Researcher: How does a small helical binder cover a long, greasy surface while accommodating the charged and polar groups scattered along it? That is the problem posed by this site on the cell division protein ZapA from Methylococcaceae.

The target sequence is MSEAKPVKVIILGKEFHIACREEERDDLMTAALHLDEKMRHIRSNSQIGSFDRIAVMAALNIAHELVQAQSQNPPPPQNNRAITERVVAMQERIDAALAAATPDDK

The starting binder is MSFEELFERLLKMAEKGDSDTLAAILKVAAALIKRYGLSEEERKQVRAALKIAIVIIREIKEKEEEEES

Structure prediction before any mutation:
């Protein structure tokens, strides 16, 4: 049983401390390099300036690429109803918030 | 709705949503990936990337609270 220790990673030139068990350290460092690469790409190709948003988008892109790599041998479909309902509800909340915010902002 | 469509919706929400929704987006993505049949190596990569993203969100939020005036 190993304890998590803080591991320093550099993302877009900033330092972050991530609790990581010793056996996960190599995976964490590999993921940090991959995430940094994706974040640089997103920042270069988008109008998004928020560091946390870019990090989330980069993580999602990493997952999406792995799903696409499986497309040549896709898994059987699974029941995604509960997840679909959560995604739709979240999207409706975001759309409503954006509509409420627009009138006074130039 | 396909796995691909769900993931594309999550990406759109991350692009447009405010900071309060980012953690929820990551939680849904984690649940979605858990249901997808990725290899052990692929799951490790995704888990590590999501973990780093959550830490980034938390640390940025903490810095904003400390600099409140």
């Amino acid at each position: 049983m190993s304890e998590a220790k803080p591991v320093k990673v550099i993302i877009l030139g900033k330092e972050f401390h991530i609790a990581c068990r010793e056996e996960e350290r190599d995976d964490l460092m590999t993921a940090a390099l991959h995430l940094d690469e994706k974040m640089r790409h997103i920042r270069s190709n988008s109008q998004i300036g928020s560091f946390d948003r870019i990090a989330v988008m980069a993580a999602l892109n990493i997952a999406h690429e792995l799903v696409q790599a499986q497309s040549q041998n896709p898994p059987p479909p699974q029941n995604n109803r509960a997840i679909t309902e959560r995604v739709v509800a979240m999207q409706e909340r975001i759309d409503a918030a954006l509509a409420a915010a627009t009138p006074d902002d130039k | 709705m396909s796995f691909e469509e769900l993931f594309e919706r999550l990406l759109k929400m991350a692009e447009k949503g405010d900071s309060d929704t980012l953690a929820a987006i990551l939680k849904v993505a984690a649940a979605l990936i858990k249901r997808y049949g990725l290899s052990e190596e692929e799951r490790k990569q995704v888990r590590a990337a999501l973990k780093i993203a959550i830490v980034i969100i938390r640390e940025i939020k903490e810095k904003e609270e400390e600099e409140e005036s």

Modeller: The binder lays three helices against ZapA's helices and the edge of its strands. These structures and binding outcomes are all predictions, with no affinity measurements behind them. Each mutant is a change to the binder, compared with the running best, initially the starting design.

Researcher: What do p.Tyr36Met, p.Val46Met and p.Ile60His do together?

Modeller: They are predicted to be harmless, leaving the running best unchanged. In the loop, Met36 keeps the target's Val67 but gives up Gln70 and Pro75. In helix 3, Met46 reaches beyond ZapA's Ala63 to Ile62 and Leu66, while His60 loses its Phe51 contact. Gains and losses may cancel.

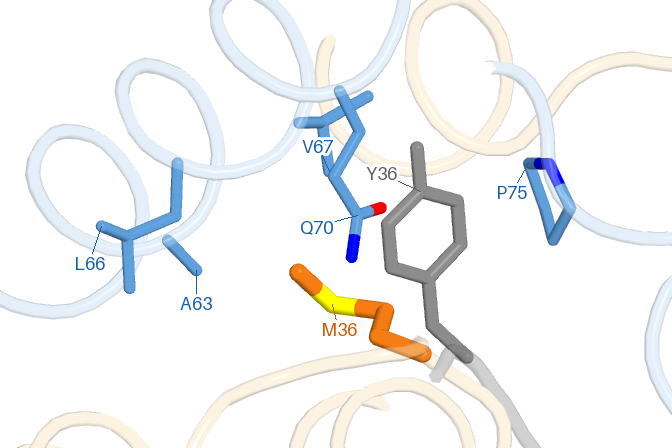
The p.Tyr36Met site with target Val67, Gln70 and Pro75; in close-ups, old side chains are gray, new ones orange and target residues blue. Here and below, any dashes link polar atoms that lie close in one sampled model; the text counts only contacts that most of the models share.

Researcher: And p.Ser19Asp, early in helix 2?

Modeller: The predicted effect is strongly negative, with no reliable binding arrangement. Ser19 grazes the target's Asp52, so a carboxylate here plausibly sets up repulsion between like charges.

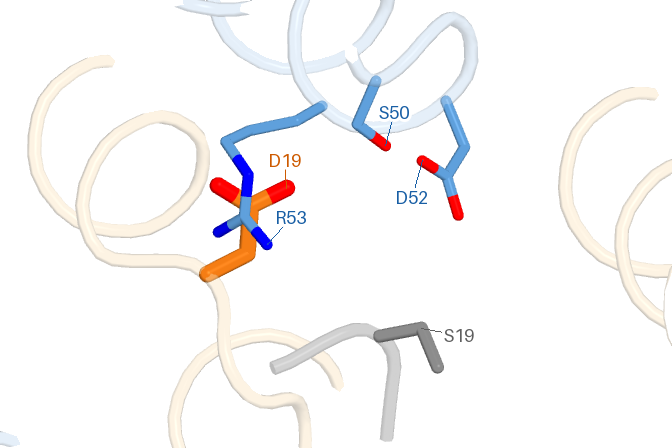
p.Ser19Asp laid onto the earlier pose, near target Asp52 and Arg53.

Researcher: What about p.Arg35Tyr, at that helix's other end?

Modeller: It is predicted to impair binding. Tyrosine still rests against ZapA's Ile83, but the hydrogen bonds to its Gln78 and the backbone of Asn79 disappear. Flexible, polar arginine may suit that target loop better than a rigid ring.

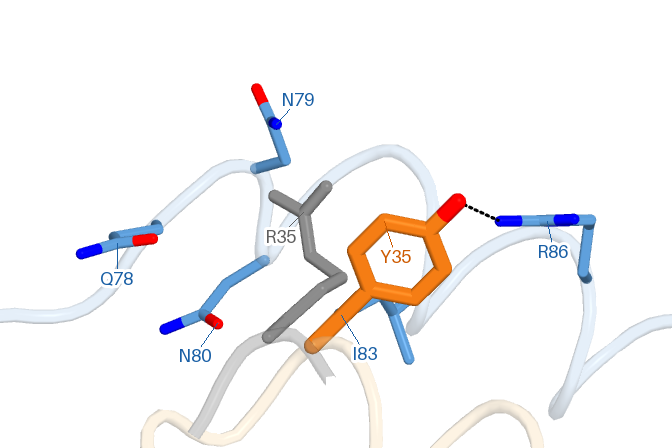
p.Arg35Tyr with target Gln78, Asn79 and Ile83.

Researcher: How do p.Leu22Val, p.Ala24Ile and p.Arg47Tyr fare?

Modeller: The set is predicted to be very harmful, and its placement becomes uncertain. Leu22 lies against the target's Asp52 and Val56, Ala24 skims its Met90, and Arg47 has no consistent partner. Shortening the first or enlarging the second could spoil the fit, but neither is isolated.

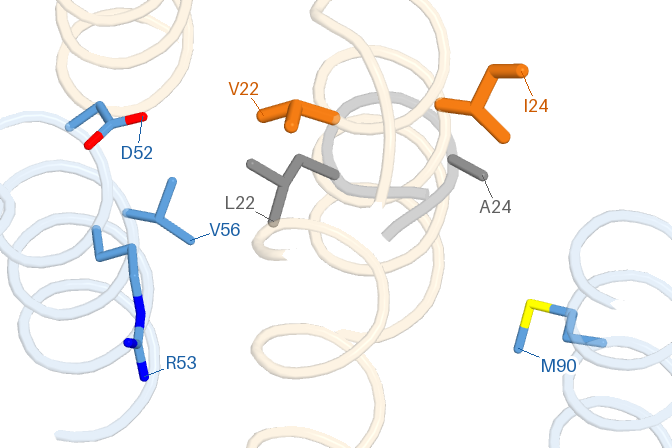
p.Leu22Val and p.Ala24Ile with target Asp52, Val56 and Met90.

Researcher: Take p.Met13Leu, p.Lys16Ile and p.Lys44Arg.

Modeller: Their predicted effect is neutral, so they are not kept. In helix 1, Leu13 retains ZapA's Met90 and Gln91 but releases Ile94, which Ile16 picks up. Arg44 adds a salt bridge to the target's Asp27, without a net benefit for the set.

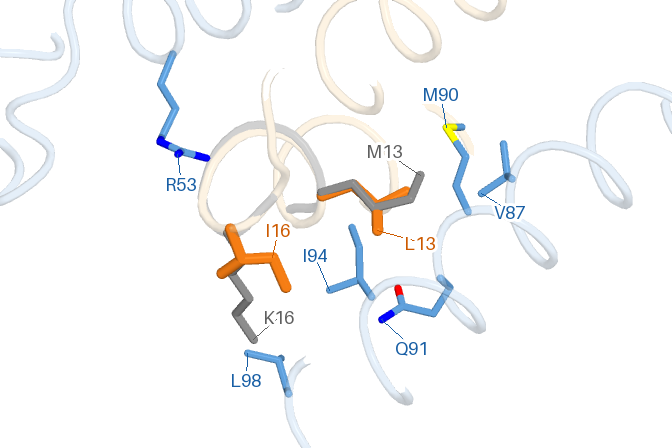
p.Met13Leu and p.Lys16Ile with target Met90, Gln91 and Ile94.

Researcher: What does p.Arg9His do in helix 1?

Modeller: It is predicted to be harmless, and the running best stands. Histidine preserves packing against the target's Val87 but drops the hydrogen bond to its Gln91, suggesting that bond is dispensable.

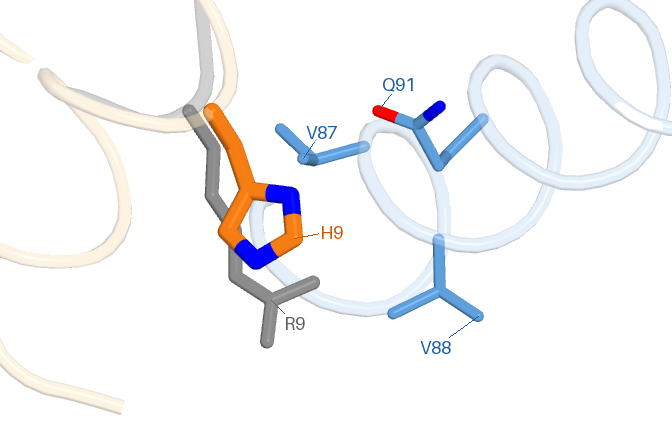
p.Arg9His with target Val87 and Gln91.

Researcher: And p.Glu4Gln with p.Leu26Phe and p.Ile52Ala?

Modeller: They are predicted to impair binding severely, leaving no dependable pose. Ile52 fills a hydrophobic patch formed by ZapA's Ile18, Leu28, Ala31, Ala32 and Leu35, which alanine would probably leave underfilled. Phenylalanine might also crowd the target's Val56, where Leu26 sits, so the cause is unresolved. Glu4 makes only glancing contact.

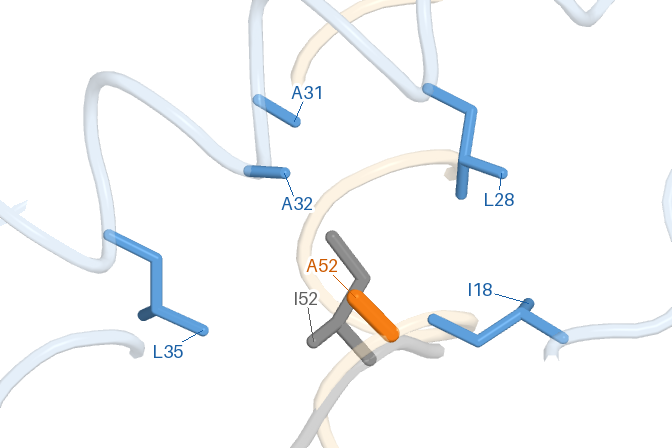
p.Ile52Ala laid onto the earlier pose, among target Ile18, Leu28, Ala31, Ala32 and Leu35.

Researcher: Does p.Glu59Asp, in helix 3, matter?

Modeller: The predicted effect is neutral, and it is not adopted. The shorter acid still touches Phe16 on the target's strand, so the extra methylene seems unnecessary.

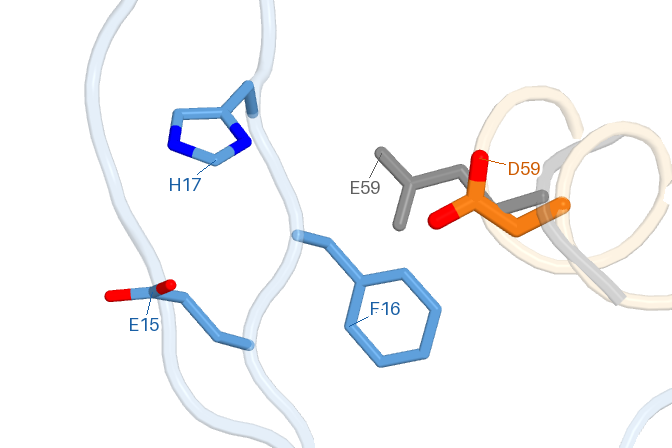
p.Glu59Asp beside target Phe16.

Researcher: What happens with p.Arg9Thr, p.Gly17Ser and p.Arg35Leu?

Modeller: Together they are predicted to be very harmful, with no trustworthy complex. Gly17's backbone hydrogen-bonds to ZapA's Arg53 from a loop that may need glycine's flexibility. Threonine and leucine also remove the arginine side chains that bond to the target's Gln91 and Asn79. These effects cannot be separated.

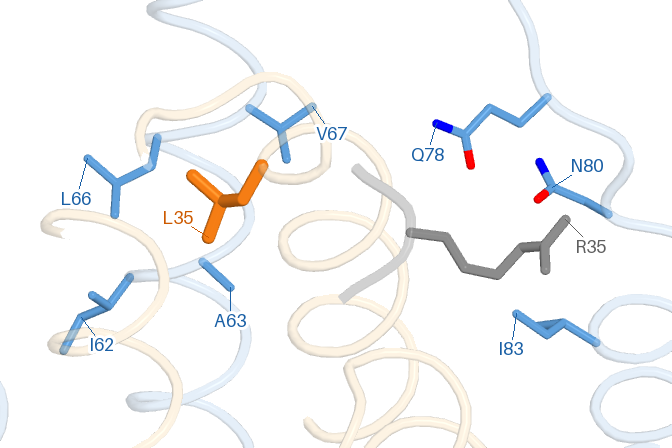
p.Arg35Leu laid onto the earlier pose, with target Gln78, Asn80 and Ile83.

Researcher: How about p.Arg9Glu, p.Met13Leu and p.Leu32Thr?

Modeller: The predicted effect is sharply negative, and the binder has no convincing placement. Leu13 was tolerated in different company, which casts more suspicion on reversing the charge beside the target's Val87 and Gln91, or on putting small, polar threonine against its Ile83.

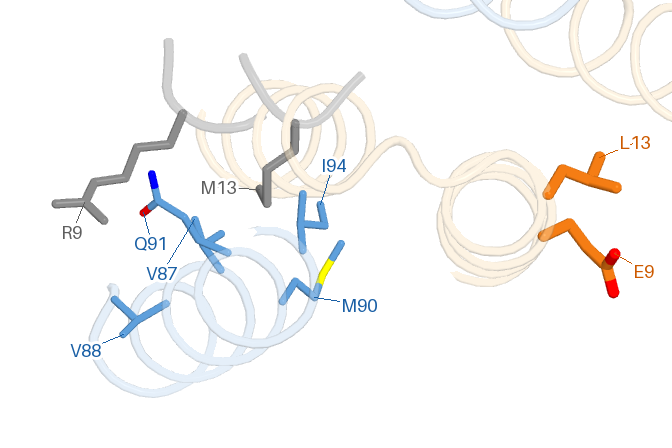
p.Met13Leu and p.Arg9Glu laid onto the earlier pose, with target Val87, Met90 and Gln91.

Researcher: Consider p.Lys16Gln, p.Leu22Phe and p.Ile33Tyr.

Modeller: These are predicted to impair binding greatly, and the pose is unresolved. Lys16 only brushes ZapA's Arg53, but Leu22 meets its Asp52 and Val56, and Ile33 its Ala63. Aromatic rings may not fit there. Both replacements of Leu22 so far accompany large losses, though always with other mutations.

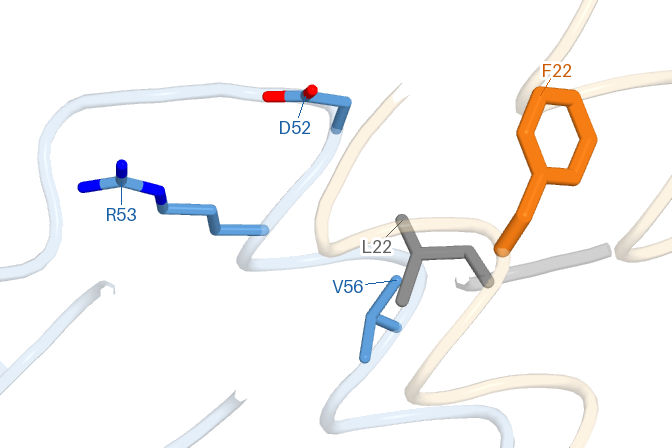
p.Leu22Phe with target Asp52, Arg53 and Val56.

Researcher: And p.Phe7Val, p.Asp18Arg and p.Ile25Val?

Modeller: A large negative effect is predicted, without a credible docked structure. Phe7 covers the target's Leu60, Ala63 and His64, while Ile25 spans its Leu60 and Met90. The valines could leave gaps, and Arg18 would bring positive charge near ZapA's Arg53. Any of these might contribute.

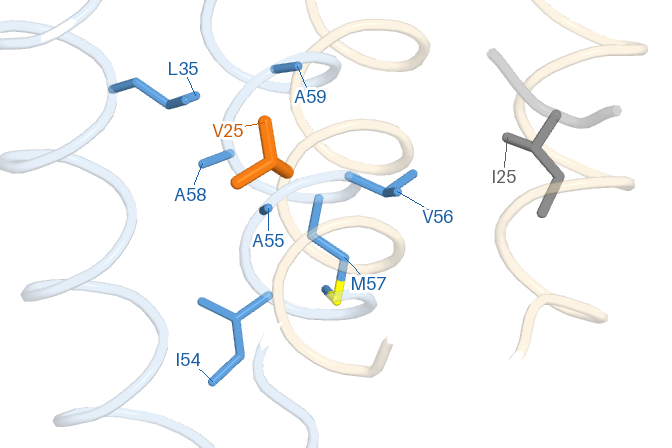
p.Ile25Val laid onto the earlier pose, with target Ala55, Val56 and Ala59.

Researcher: What of p.Ala29Leu, p.Glu42Leu and p.Ala49Thr?

Modeller: They are predicted to improve binding, and this mutant becomes the running best. In helix 2, Ala29 hardly reached the target's Leu60, whereas Leu29 packs against Leu60 and Ala63. In helix 3, Thr49 turns faint contact into packing on ZapA's Ala59 and Ile62. Leu42 keeps the target's Leu66 and trades a hydrogen bond to Gln70 for packing. Fuller coverage of this largely nonpolar helix probably helps, though the credit belongs to the set.

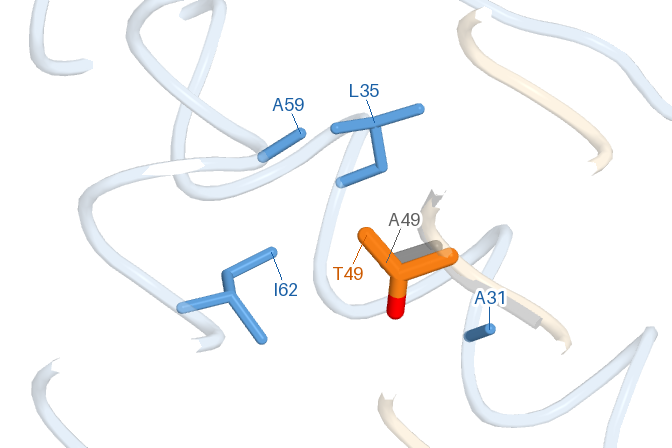
p.Ala49Thr with target Ala31, Leu35, Ala59 and Ile62.

Researcher: On that background, what does p.Lys51Leu do?

Modeller: It is predicted to be harmless, and is not retained. Lys51 touches ZapA's Ile18, hydrogen-bonds to its Ala19 backbone and forms a salt bridge with Glu24, while leucine holds no lasting contact. The contacts do not explain the tolerance, although exposed polar bonds often gain little over bonds to water.

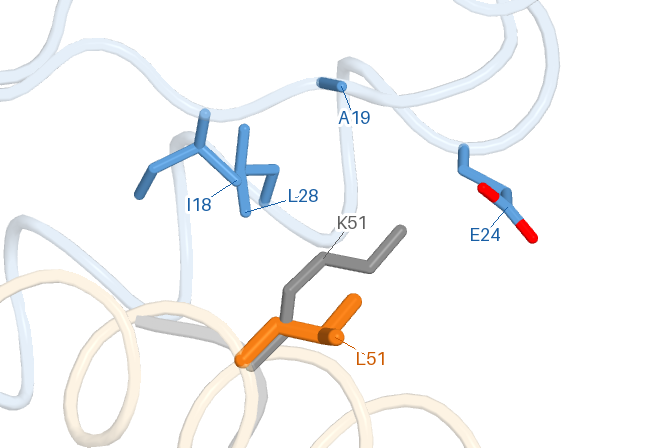
p.Lys51Leu with target Ile18, Ala19 and Glu24.

Researcher: And p.Tyr36Ile, in the loop after helix 2?

Modeller: It is predicted to be helpful and joins the running best. Isoleucine keeps the target's Val67 and relinquishes Pro75, which the binder's Phe3 now covers. The binder also gains hydrogen bonds from Glu4 to ZapA's Gln68 and from the Lys16 backbone to its Arg53. Removing the ring may let the binder settle differently. Methionine also kept Val67, without a net gain, but came with other mutations.

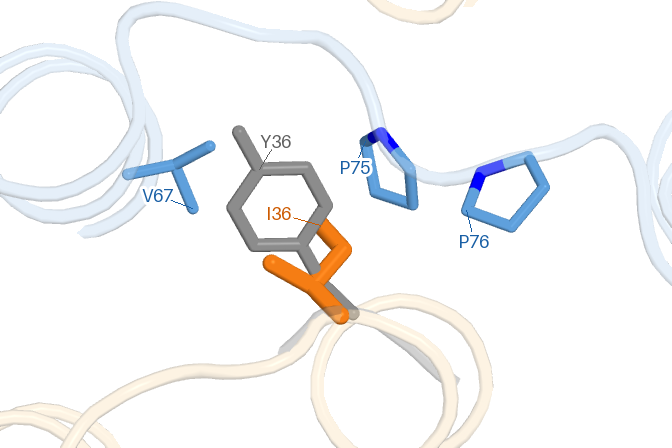
p.Tyr36Ile with target Val67 and Pro75.

Researcher: How do p.Thr21Ala, p.Lys27Arg and p.Leu32Thr behave in helix 2?

Modeller: Their predicted effect is strongly negative. Thr32 meets the target's Val87 where leucine met Ile83. Ala21 touches its Leu98, whereas threonine skimmed Met90, Arg93 and Ile94, and Arg27 loses lysine's faint contact with Arg86. The binder's Met1 and Phe3 also lose packing, suggesting a shift along the interface.

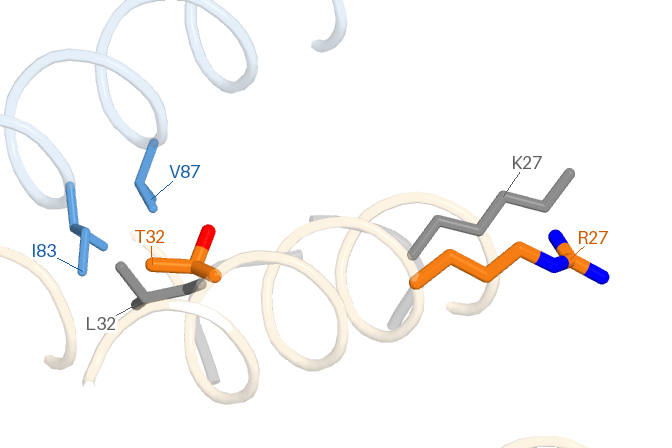
p.Leu32Thr and p.Lys27Arg with target Ile83 and Val87, the old binder laid onto the new pose.

Researcher: And p.Thr21Ala alone?

Modeller: It is predicted to be very harmful by itself, so it could account for the previous loss. Ala21 has no persistent target contact, and the binder's Met1 and Phe3 again let go of ZapA's Thr84 and Pro75. Threonine's light contacts do not explain so large an effect; it might help position the start of helix 2.

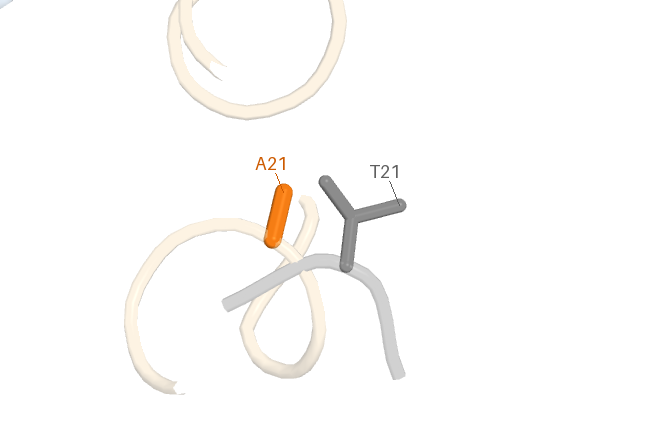
p.Thr21Ala with the old binder laid onto the new pose and no target residue close enough to draw.

Researcher: What about p.Glu4Arg, p.Arg35Asp and p.Ile56Val?

Modeller: They are predicted to impair binding. Arg4 still touches the target's His64 but lacks glutamate's hydrogen bonds to His64 and Gln68. Val56 in the binder keeps ZapA's Phe16, Phe51 and Ala55 but no longer reaches Ile11. Asp35 packs against the target's Ile83, where arginine by now makes only weak contact. The lost bonds and packing are plausible causes, but none is isolated.

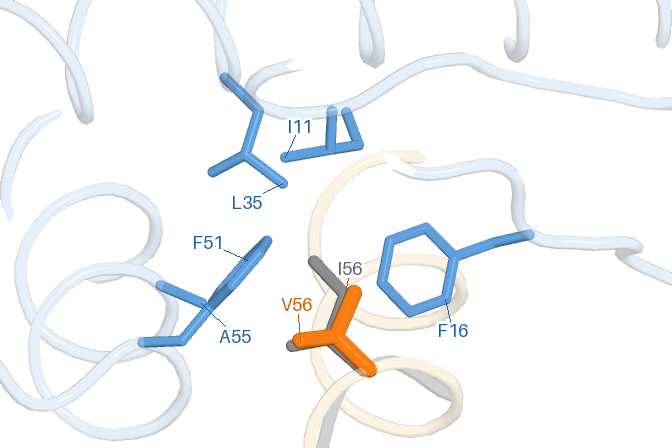
p.Ile56Val with target Ile11, Phe16, Phe51 and Ala55.

Researcher: Which design comes out best overall?

Modeller: The one carrying p.Ala29Leu, p.Tyr36Ile, p.Glu42Leu and p.Ala49Thr. It is predicted to bind better than the start, with a confidently modelled interface.

Its sequence is MSFEELFERLLKMAEKGDSDTLAAILKVLAALIKRIGLSEELRKQVRATLKIAIVIIREIKEKEEEEES

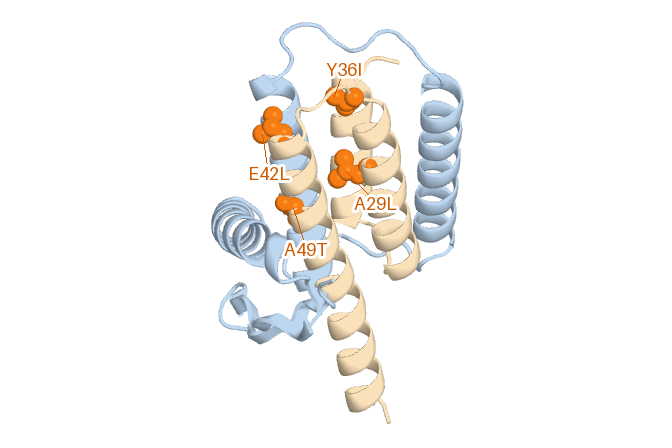
The final complex, with the target pale blue, the binder pale orange and side chains differing from the start as orange spheres.

Researcher: What does this target want from a binder?

Modeller: The predictions favor continuous, closely fitted packing along ZapA's helix from Val56 to Val67. The binder supplies it through Phe7, Leu22 and Ile25, together with Leu29, Leu42, the compact Thr49 and an aliphatic Ile36. On either side, binder Ile52 and Ile56 fill the hydrophobic region by the target's strands, while Met13 and Leu32 cover its helix from Ile83 to Ile94. Much of this evidence comes from combined mutations.

Among polar binder positions, the predictions favor keeping Thr21, Arg35 rather than tyrosine and, less certainly, Glu4 and the loop's Gly17. The side-chain bonds of Arg9 and Lys51 appear optional. They argue against an acid at binder position 19, beside ZapA's Asp52, against alanine at 21, and more tentatively against shrinking well-packed hydrophobic side chains or replacing them with aromatic rings.